Substitutions in a minibinder against a bacterial HPA2-related acetyltransferase

The binder covers a mixed surface of its target, a bacterial protein from the family of histone acetyltransferase HPA2 and related acetyltransferases. The site takes in a helical stretch, parts of several strands and the surrounding loops, and it presents aromatic, aliphatic and charged side chains. All structures and binding effects described here are model predictions, and experiments might show something different.

The target sequence is: MPYNQNGSPAVRSATPADLPAFKAIIAAAELFPPSFLDDMIAPYFAAAEEGIWFTLEDEEPLGMAYCVPERMTSGTWNLLLIAVAPDRQRSGGGRLLLRATERHAAAKGGATLLVETSDLPDFSGPRDFYLAQGFVEEARIRDFYQPGEAKVVFWKSLTR

The starting binder, 64 residues long, is: MKNKYSVMIFFARIKGKARQIPVVFDEDEARASMADEGLTEYQQEEAYARKKHREIVAELEAEQ

Co-folded model of the target and the binder:
């Protein structure tokens, strides 16, 4: 099969040129208003934080991830965002983004990776994804986001 | 001058849709804003971020 079919997804650090594609993915997935991305990613482009943004690319950007050192901890990282374009989600891109996150955090001395999400049924897909990737559900905090909506915390060791 | 920023991801249902709400904040500003609340630094940052989250939700719910 020729090169038109071998666009294996690859993960790299995000650049400002990725922003239009990221906003399109955010809009298509209805994650949050796309304009919020500008403030969210600006500290990274300014080198004003220790987090990292990843781009999943297969000829074009089709996914992103953002992870940071967890505030006021030593060795804990938090995956704050992971998304793949809705029409490309069955191609293993989420796993590639997560693997890159784990490798980066571990290379920076991280021992633990957390992911925090909602207990709403709308997020059952992401919760199932984290379980399939070897996370365990470490905690549920009732009414954390608002009455009736718990925070679910997923945990994974980066040392083994 | 040295700014340190954090992002917290909140979740809310806005006009029937479940949404993430990323809140970006300057840590020094958050701590200063909440300094007289009897909170630890972690609690000051979280309280500030939660206040911003509520303001953002109110703005989104008010949009036409």
């Amino acid at each position: 099969m020729p090169y038109n079919q071998n666009g294996s997804p690859a993960v790299r650090s995000a650049t400002p040129a990725d922003l239009p594609a990221f906003k399109a993915i955010i809009a298509a997935a209805e994650l949050f208003p796309p304009s919020f991305l500008d403030d969210m990613i600006a500290p990274y482009f300014a080198a004003a934080e220790e987090g990292i943004w990843f781009t999943l690319e297969d000829e074009e950007p089709l996914g992103m991830a953002y992870c940071v050192p967890e505030r006021m901890t030593s060795g804990t990282w938090n995956l704050l965002l992971i998304a793949v374009a809705p029409d490309r989600q069955r191609s293993g891109g989420g796993r590639l983004l997560l693997r890159a996150t784990e490798r980066h955090a571990a290379a920076k001395g991280g021992a633990t990776l957390l992911v925090e999400t909602s207990d709403l049924p709308d997020f059952s897909g992401p919760r199932d994804f984290y379980l399939a990737q070897g996370f365990v559900e470490e905690a549920r905090i009732r009414d954390f986001y608002q009455p009736g909506e718990a925070k679910v915390v997923f945990w994974k060791s980066l040392t083994r | 001058m040295k700014n340190k920023y954090s992002v917290m991801i909140f979740f809310a249902r806005i006009k029937g849709k479940a949404r993430q709400i990323p809140v970006v904040f300057d840590e020094d500003e958050a701590r200063a804003s909440m300094a007289d609340e009897g909170l630890t630094e972690y609690q000051q940052e979280e309280a500030y971020a939660r206040k911003k989250h509520r303001e953002i939700v109110a703005e989104l719910e008010a949009e036409q």

The binder meets the target through two strands and its second helix. Each mutant is compared with the parent, meaning the best design up to that point.

R50L replaces an arginine in the binder's second helix that hydrogen-bonds to the backbone of target Phe144. The mutant ranks lower than the parent. Leu50 makes no stable contact with the target, probably because it is too short to reach this loop and has no side-chain donor to offer the backbone.

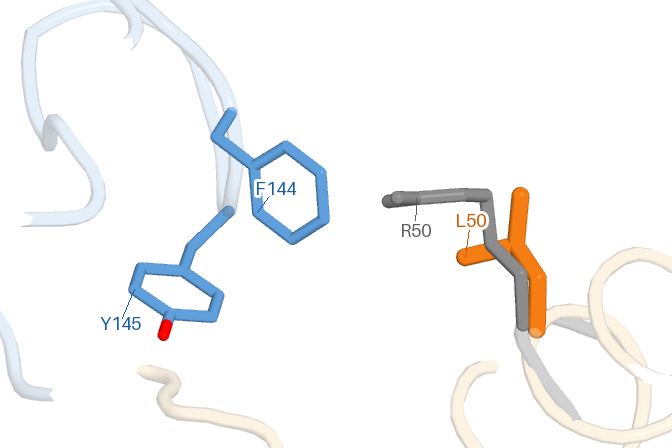
R50L is shown with target Phe144 and Tyr145, with the old side chain in gray, the new one in orange and target residues in blue, as in all the close-ups. Each close-up shows one of several predicted models, with close polar atoms joined by dashes; some don't hold up in repeat predictions, and the text doesn't count them.

In the second strand, P22R removes a proline that nestles against target Phe32, Phe36 and Met40. Predicted binding is far weaker. The complex cannot be modelled with confidence, so no contacts can be assigned to Arg22. A likely explanation is that a long, charged side chain fits poorly where a compact ring meets a hydrophobic patch.

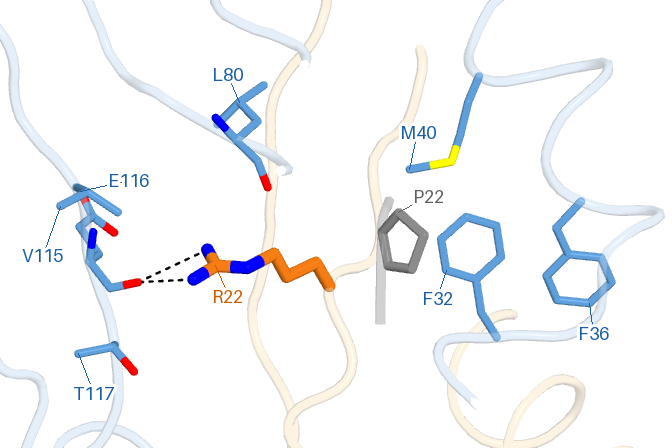
P22R is shown among target residues including Phe32, Phe36, Met40 and Leu80.

Binder Tyr42, in the second helix, lies against target Arg71 and Met72. Y42K is expected to hurt. Lys42 gives up these contacts for a salt bridge with target Glu70. Elsewhere, binder Gln20 gains packing with target Leu31 and binder Glu27 pairs with target Arg71, but binder Arg31 also comes close to that arginine, bringing like charges together. The new ion pairs apparently do not make up for this repulsion and the loss of the ring.

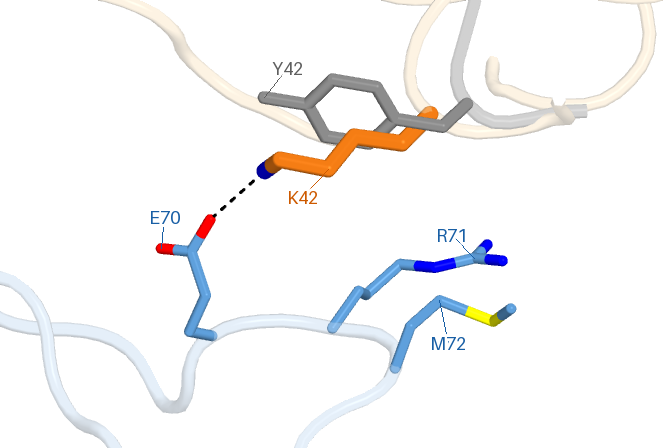
Y42K is shown beside target Glu70, Arg71 and Met72.

V7L enlarges a valine in the first strand that touches target Met40, Tyr66 and Leu80. This mutant ranks lower. Leu7 keeps the same partners, but binder Tyr42 loses its hold on target Arg71 and Met72, while binder Lys17 gains packing with target Glu30 and binder Glu27 forms a salt bridge with target Arg71. The extra carbon may shift how the binder sits, at a cost to contacts some distance away.

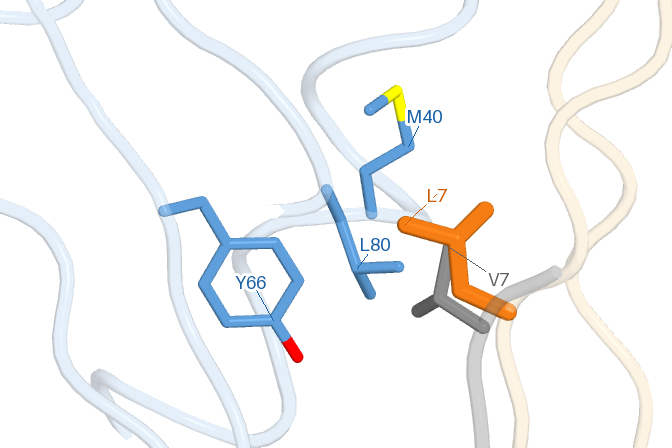
V7L is shown with target Met40, Tyr66 and Leu80.

F11Y adds a hydroxyl to a first-strand ring that sits among target Thr117, Ser118, Phe123 and Tyr145. The ranking is essentially unchanged, and the parent is retained. Tyr11 contacts the same residues, which suggests that the site accommodates the hydroxyl but gains little from it.

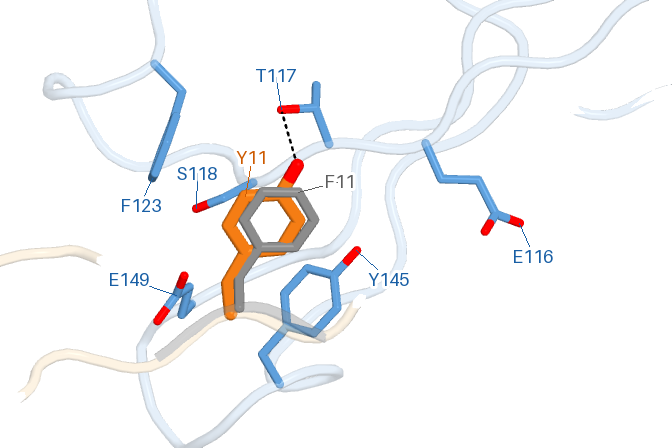
F11Y is shown among target residues including Thr117, Ser118, Phe123 and Tyr145.

Binder Phe25, in the second strand, only grazes target Arg71. With F25L, the design is predicted to bind more weakly. Leu25 has no persistent target contact, and the hydrogen bond from binder Arg50 to the backbone of target Phe144 disappears. The phenylalanine may help hold the binder's own structure in place, although the interface contacts alone do not establish this.

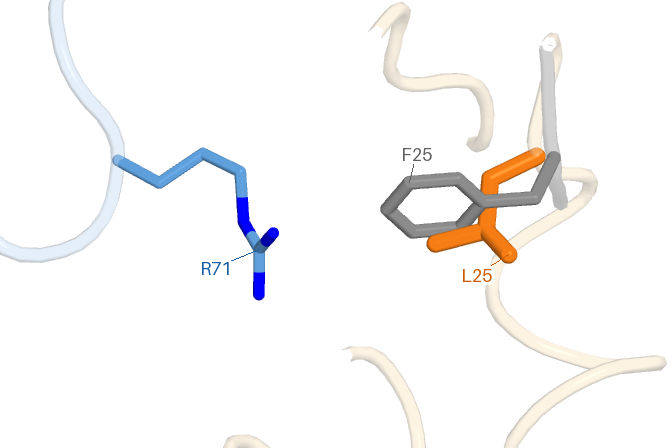
F25L is shown near target Arg71.

R13N alters a first-strand arginine that forms a salt bridge with target Asp122. The substitution is expected to hurt. Asn13 merely brushes target Leu120, Gln146 and Glu149, and binder Lys17 picks up packing with target Glu30. The simplest reading is that a short, neutral amide cannot replace the reach and charge of arginine beside this acidic loop residue.

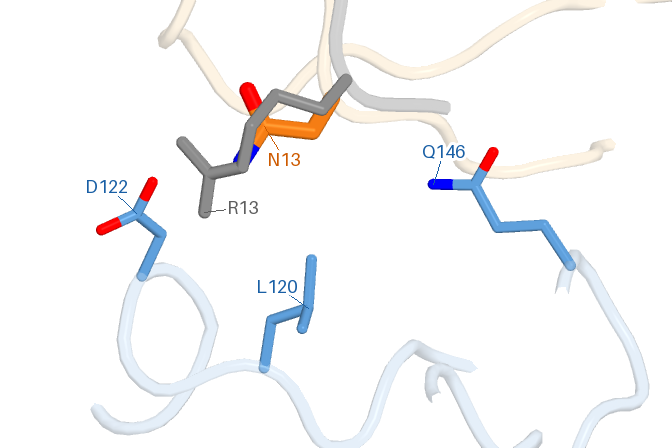
R13N is shown with target Leu120, Asp122 and Gln146.

I9Y puts an aromatic ring in place of the first-strand isoleucine that rests on target Leu80. The mutant ranks far below the parent. No reliable binding arrangement emerges for it. Isoleucine suits both a strand and an aliphatic partner, whereas the longer, rigid tyrosine may not fit between the two proteins.

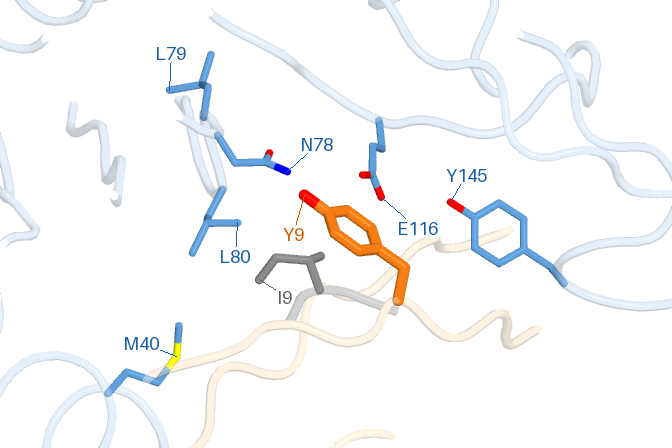
I9Y is shown among target residues including Met40, Leu80, Glu116 and Tyr145.

I9W exchanges the same isoleucine, with its contact to target Leu80, for tryptophan. Here too, binding is predicted to be much weaker, and the binder's placement is uncertain. Since tryptophan is largely hydrophobic and lacks tyrosine's hydroxyl, the two results together point to bulk or shape as the likely problem.

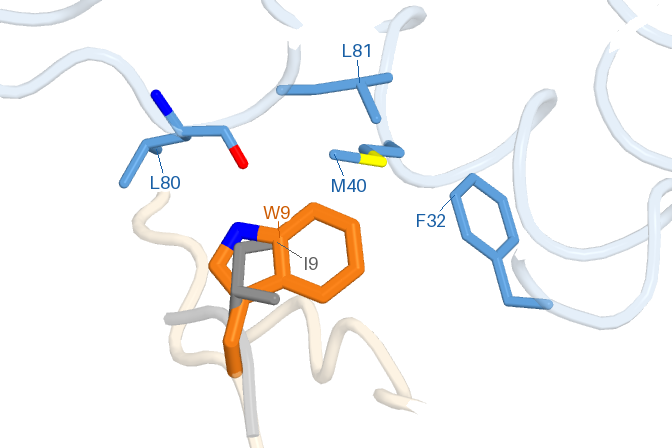
I9W is shown with target Phe32, Met40, Leu80 and Leu81.

R50K swaps the arginine that hydrogen-bonds to the backbone of target Phe144 for another basic residue. This mutant is predicted to bind more tightly and becomes the parent. Lys50 lies against Phe144 without making the hydrogen bond, so that bond is evidently dispensable. Taken with R50L, this suggests that the position favors a long, flexible side chain with a positive tip, able to lay its methylene groups against the target while the charge stays solvated.

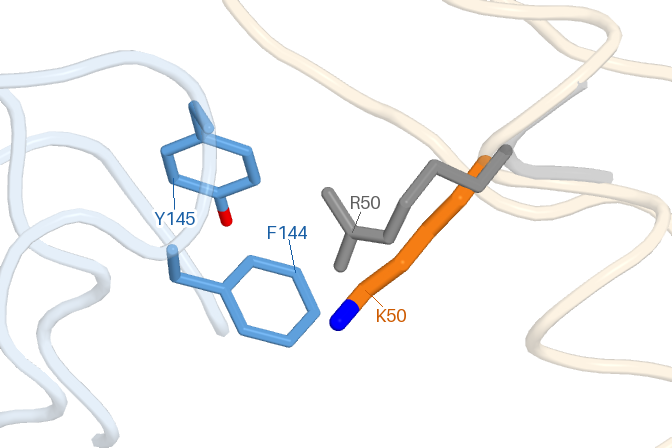
R50K is shown with target Phe144 and Tyr145.

P22E, made in the parent that now carries Lys50, introduces an acid where the proline meets target Phe32, Phe36 and Met40. It ranks far lower, and the modelling gives no trustworthy complex. Both signs of charge thus fare badly here. The cost of burying a charge is a plausible cause, as is the loss of proline's shape and backbone constraint, and these mutants do not separate the two.

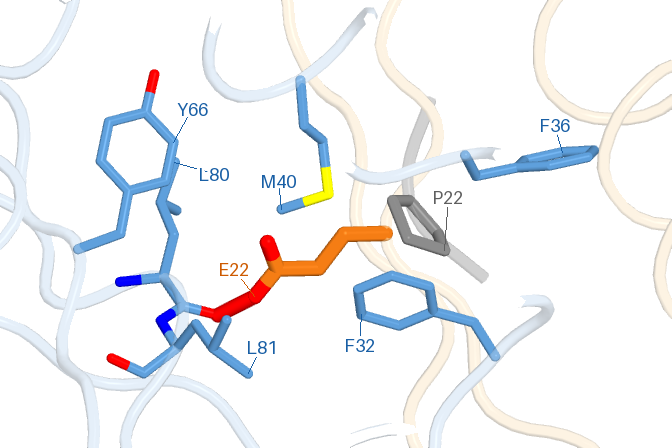
P22E is shown among target residues including Phe32, Phe36, Met40 and Tyr66.

F11H places a smaller, polar ring at the binder position that contacts target Thr117, Ser118, Phe123 and Tyr145. The change is expected to hurt considerably. Of those partners His11 keeps only Tyr145, and it now touches and hydrogen-bonds to target Glu149. Binder Ile9 loses target Leu80, binder Phe10 loses target Tyr145, and the salt bridge from binder Arg13 to target Asp122 breaks, while binder Ser6 and Glu27 make new polar contacts with target Arg71. A six-membered aromatic ring, as in phenylalanine or tyrosine, seems to be what seats the first strand.

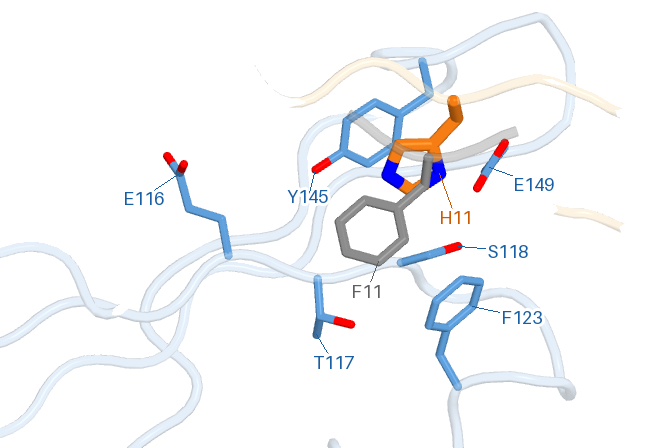
F11H is shown among target residues including Thr117, Phe123, Tyr145 and Glu149.

In the current parent, Arg19 of the second strand hydrogen-bonds to the backbone of target Glu30. R19K leaves the ranking about level and is not carried forward. Lys19 makes the same bond, so either basic residue appears to serve.

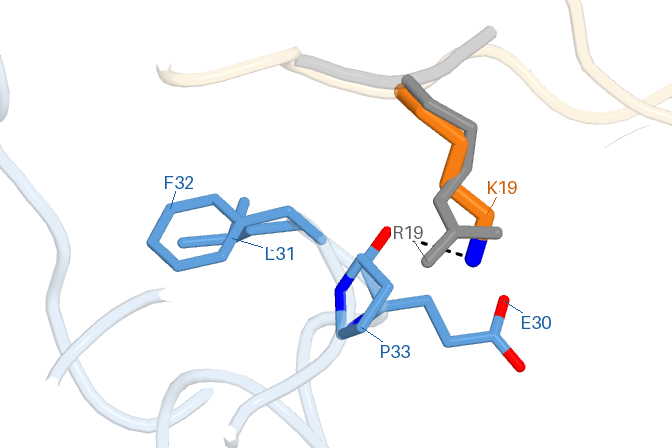
R19K is shown with target Glu30, Leu31, Phe32 and Pro33.

Y42T shortens the helical side chain that covers target Arg71 and Met72. Weaker binding is predicted. Thr42 is left with only a glancing contact to Met72, and binder Phe10 and Lys50 lose their packing with target Tyr145 and Phe144, respectively. Threonine probably cannot span the gap to the loop, and its branching near the backbone is also less suited to a helix.

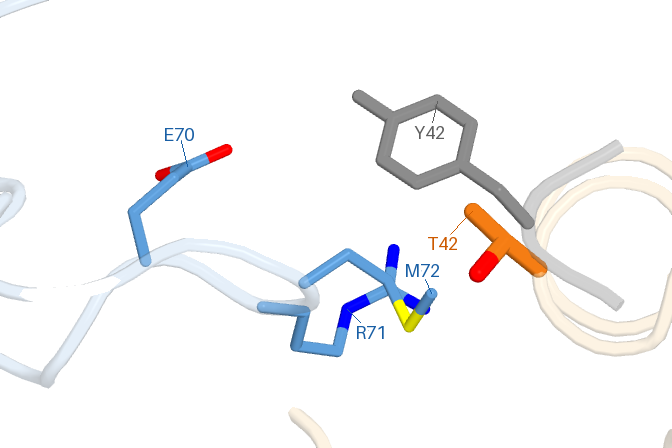
Y42T is shown beside target Glu70, Arg71 and Met72.

Y42L offers the same target pair, Arg71 and Met72, an aliphatic side chain in place of the tyrosine. The mutant ranks much lower. Leu42 retains Met72 but not Arg71. None of the replacements tried here preserves both contacts, which suggests that the broad aromatic face matters more than hydrophobicity alone. The contacts do not explain why leucine fares worse than threonine.

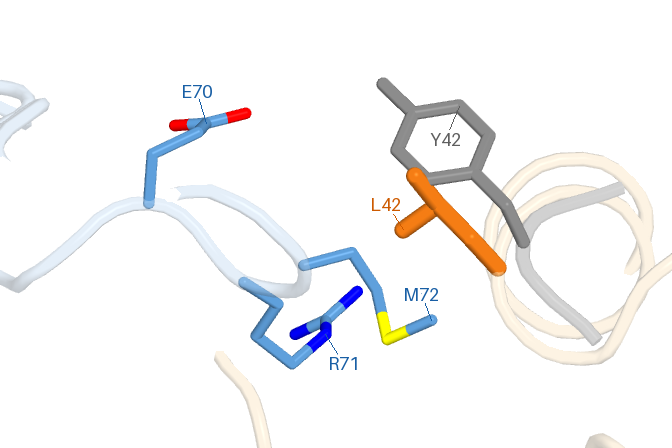
Y42L is shown beside target Glu70, Arg71 and Met72.

Y5I changes the first-strand tyrosine that leans on target Pro43. The substitution is expected to help and is kept. Ile5 still contacts Pro43, and binder Ala12 gains a contact with target Gln146. Isoleucine favors strand conformations and may match the small proline ring well, letting the strand settle more closely, though the contacts give only limited evidence for this.

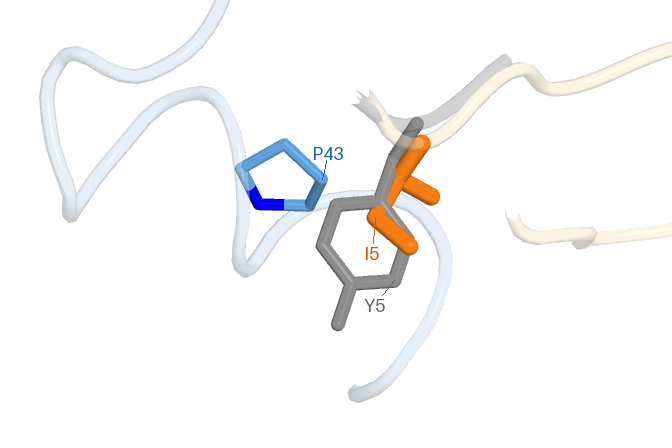
Y5I is shown with target Pro43.

The best design overall is Y5I+R50K, which ranks far above the starting binder and has a confidently predicted interface. Its sequence is: MKNKISVMIFFARIKGKARQIPVVFDEDEARASMADEGLTEYQQEEAYAKKKHREIVAELEAEQ

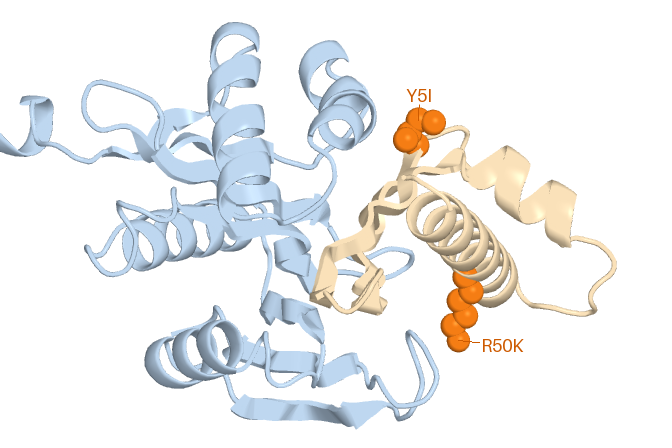
The final complex is shown with the target in pale blue, the binder in pale orange and the side chains changed by Y5I+R50K as orange spheres.

The predictions favor a binder whose strands meet the target's hydrophobic surface with compact, nonpolar side chains. These are Ile5 at target Pro43, Val7 at target Met40, Tyr66 and Leu80, Ile9 at target Leu80, and Pro22 at target Phe32, Phe36 and Met40. Aromatic residues are preferred at binder position 11, where phenylalanine or tyrosine fits beside target Phe123 and Tyr145, and at position 42, where tyrosine spans target Arg71 and Met72. Binder Phe25 is also worth keeping despite its slight direct contact.

At the target's loops, the models favor long, basic binder residues: Arg13 for target Asp122, arginine or lysine at position 19 for the backbone of target Glu30, and Lys50 against target Phe144. They disfavor extra bulk at binder positions 7 and 9, charge at 22, histidine at 11, loss of the ring at 25 or 42, and shorter, neutral side chains at 13 and 50. In these mutants, new polar contacts do not compensate for lost aromatic packing.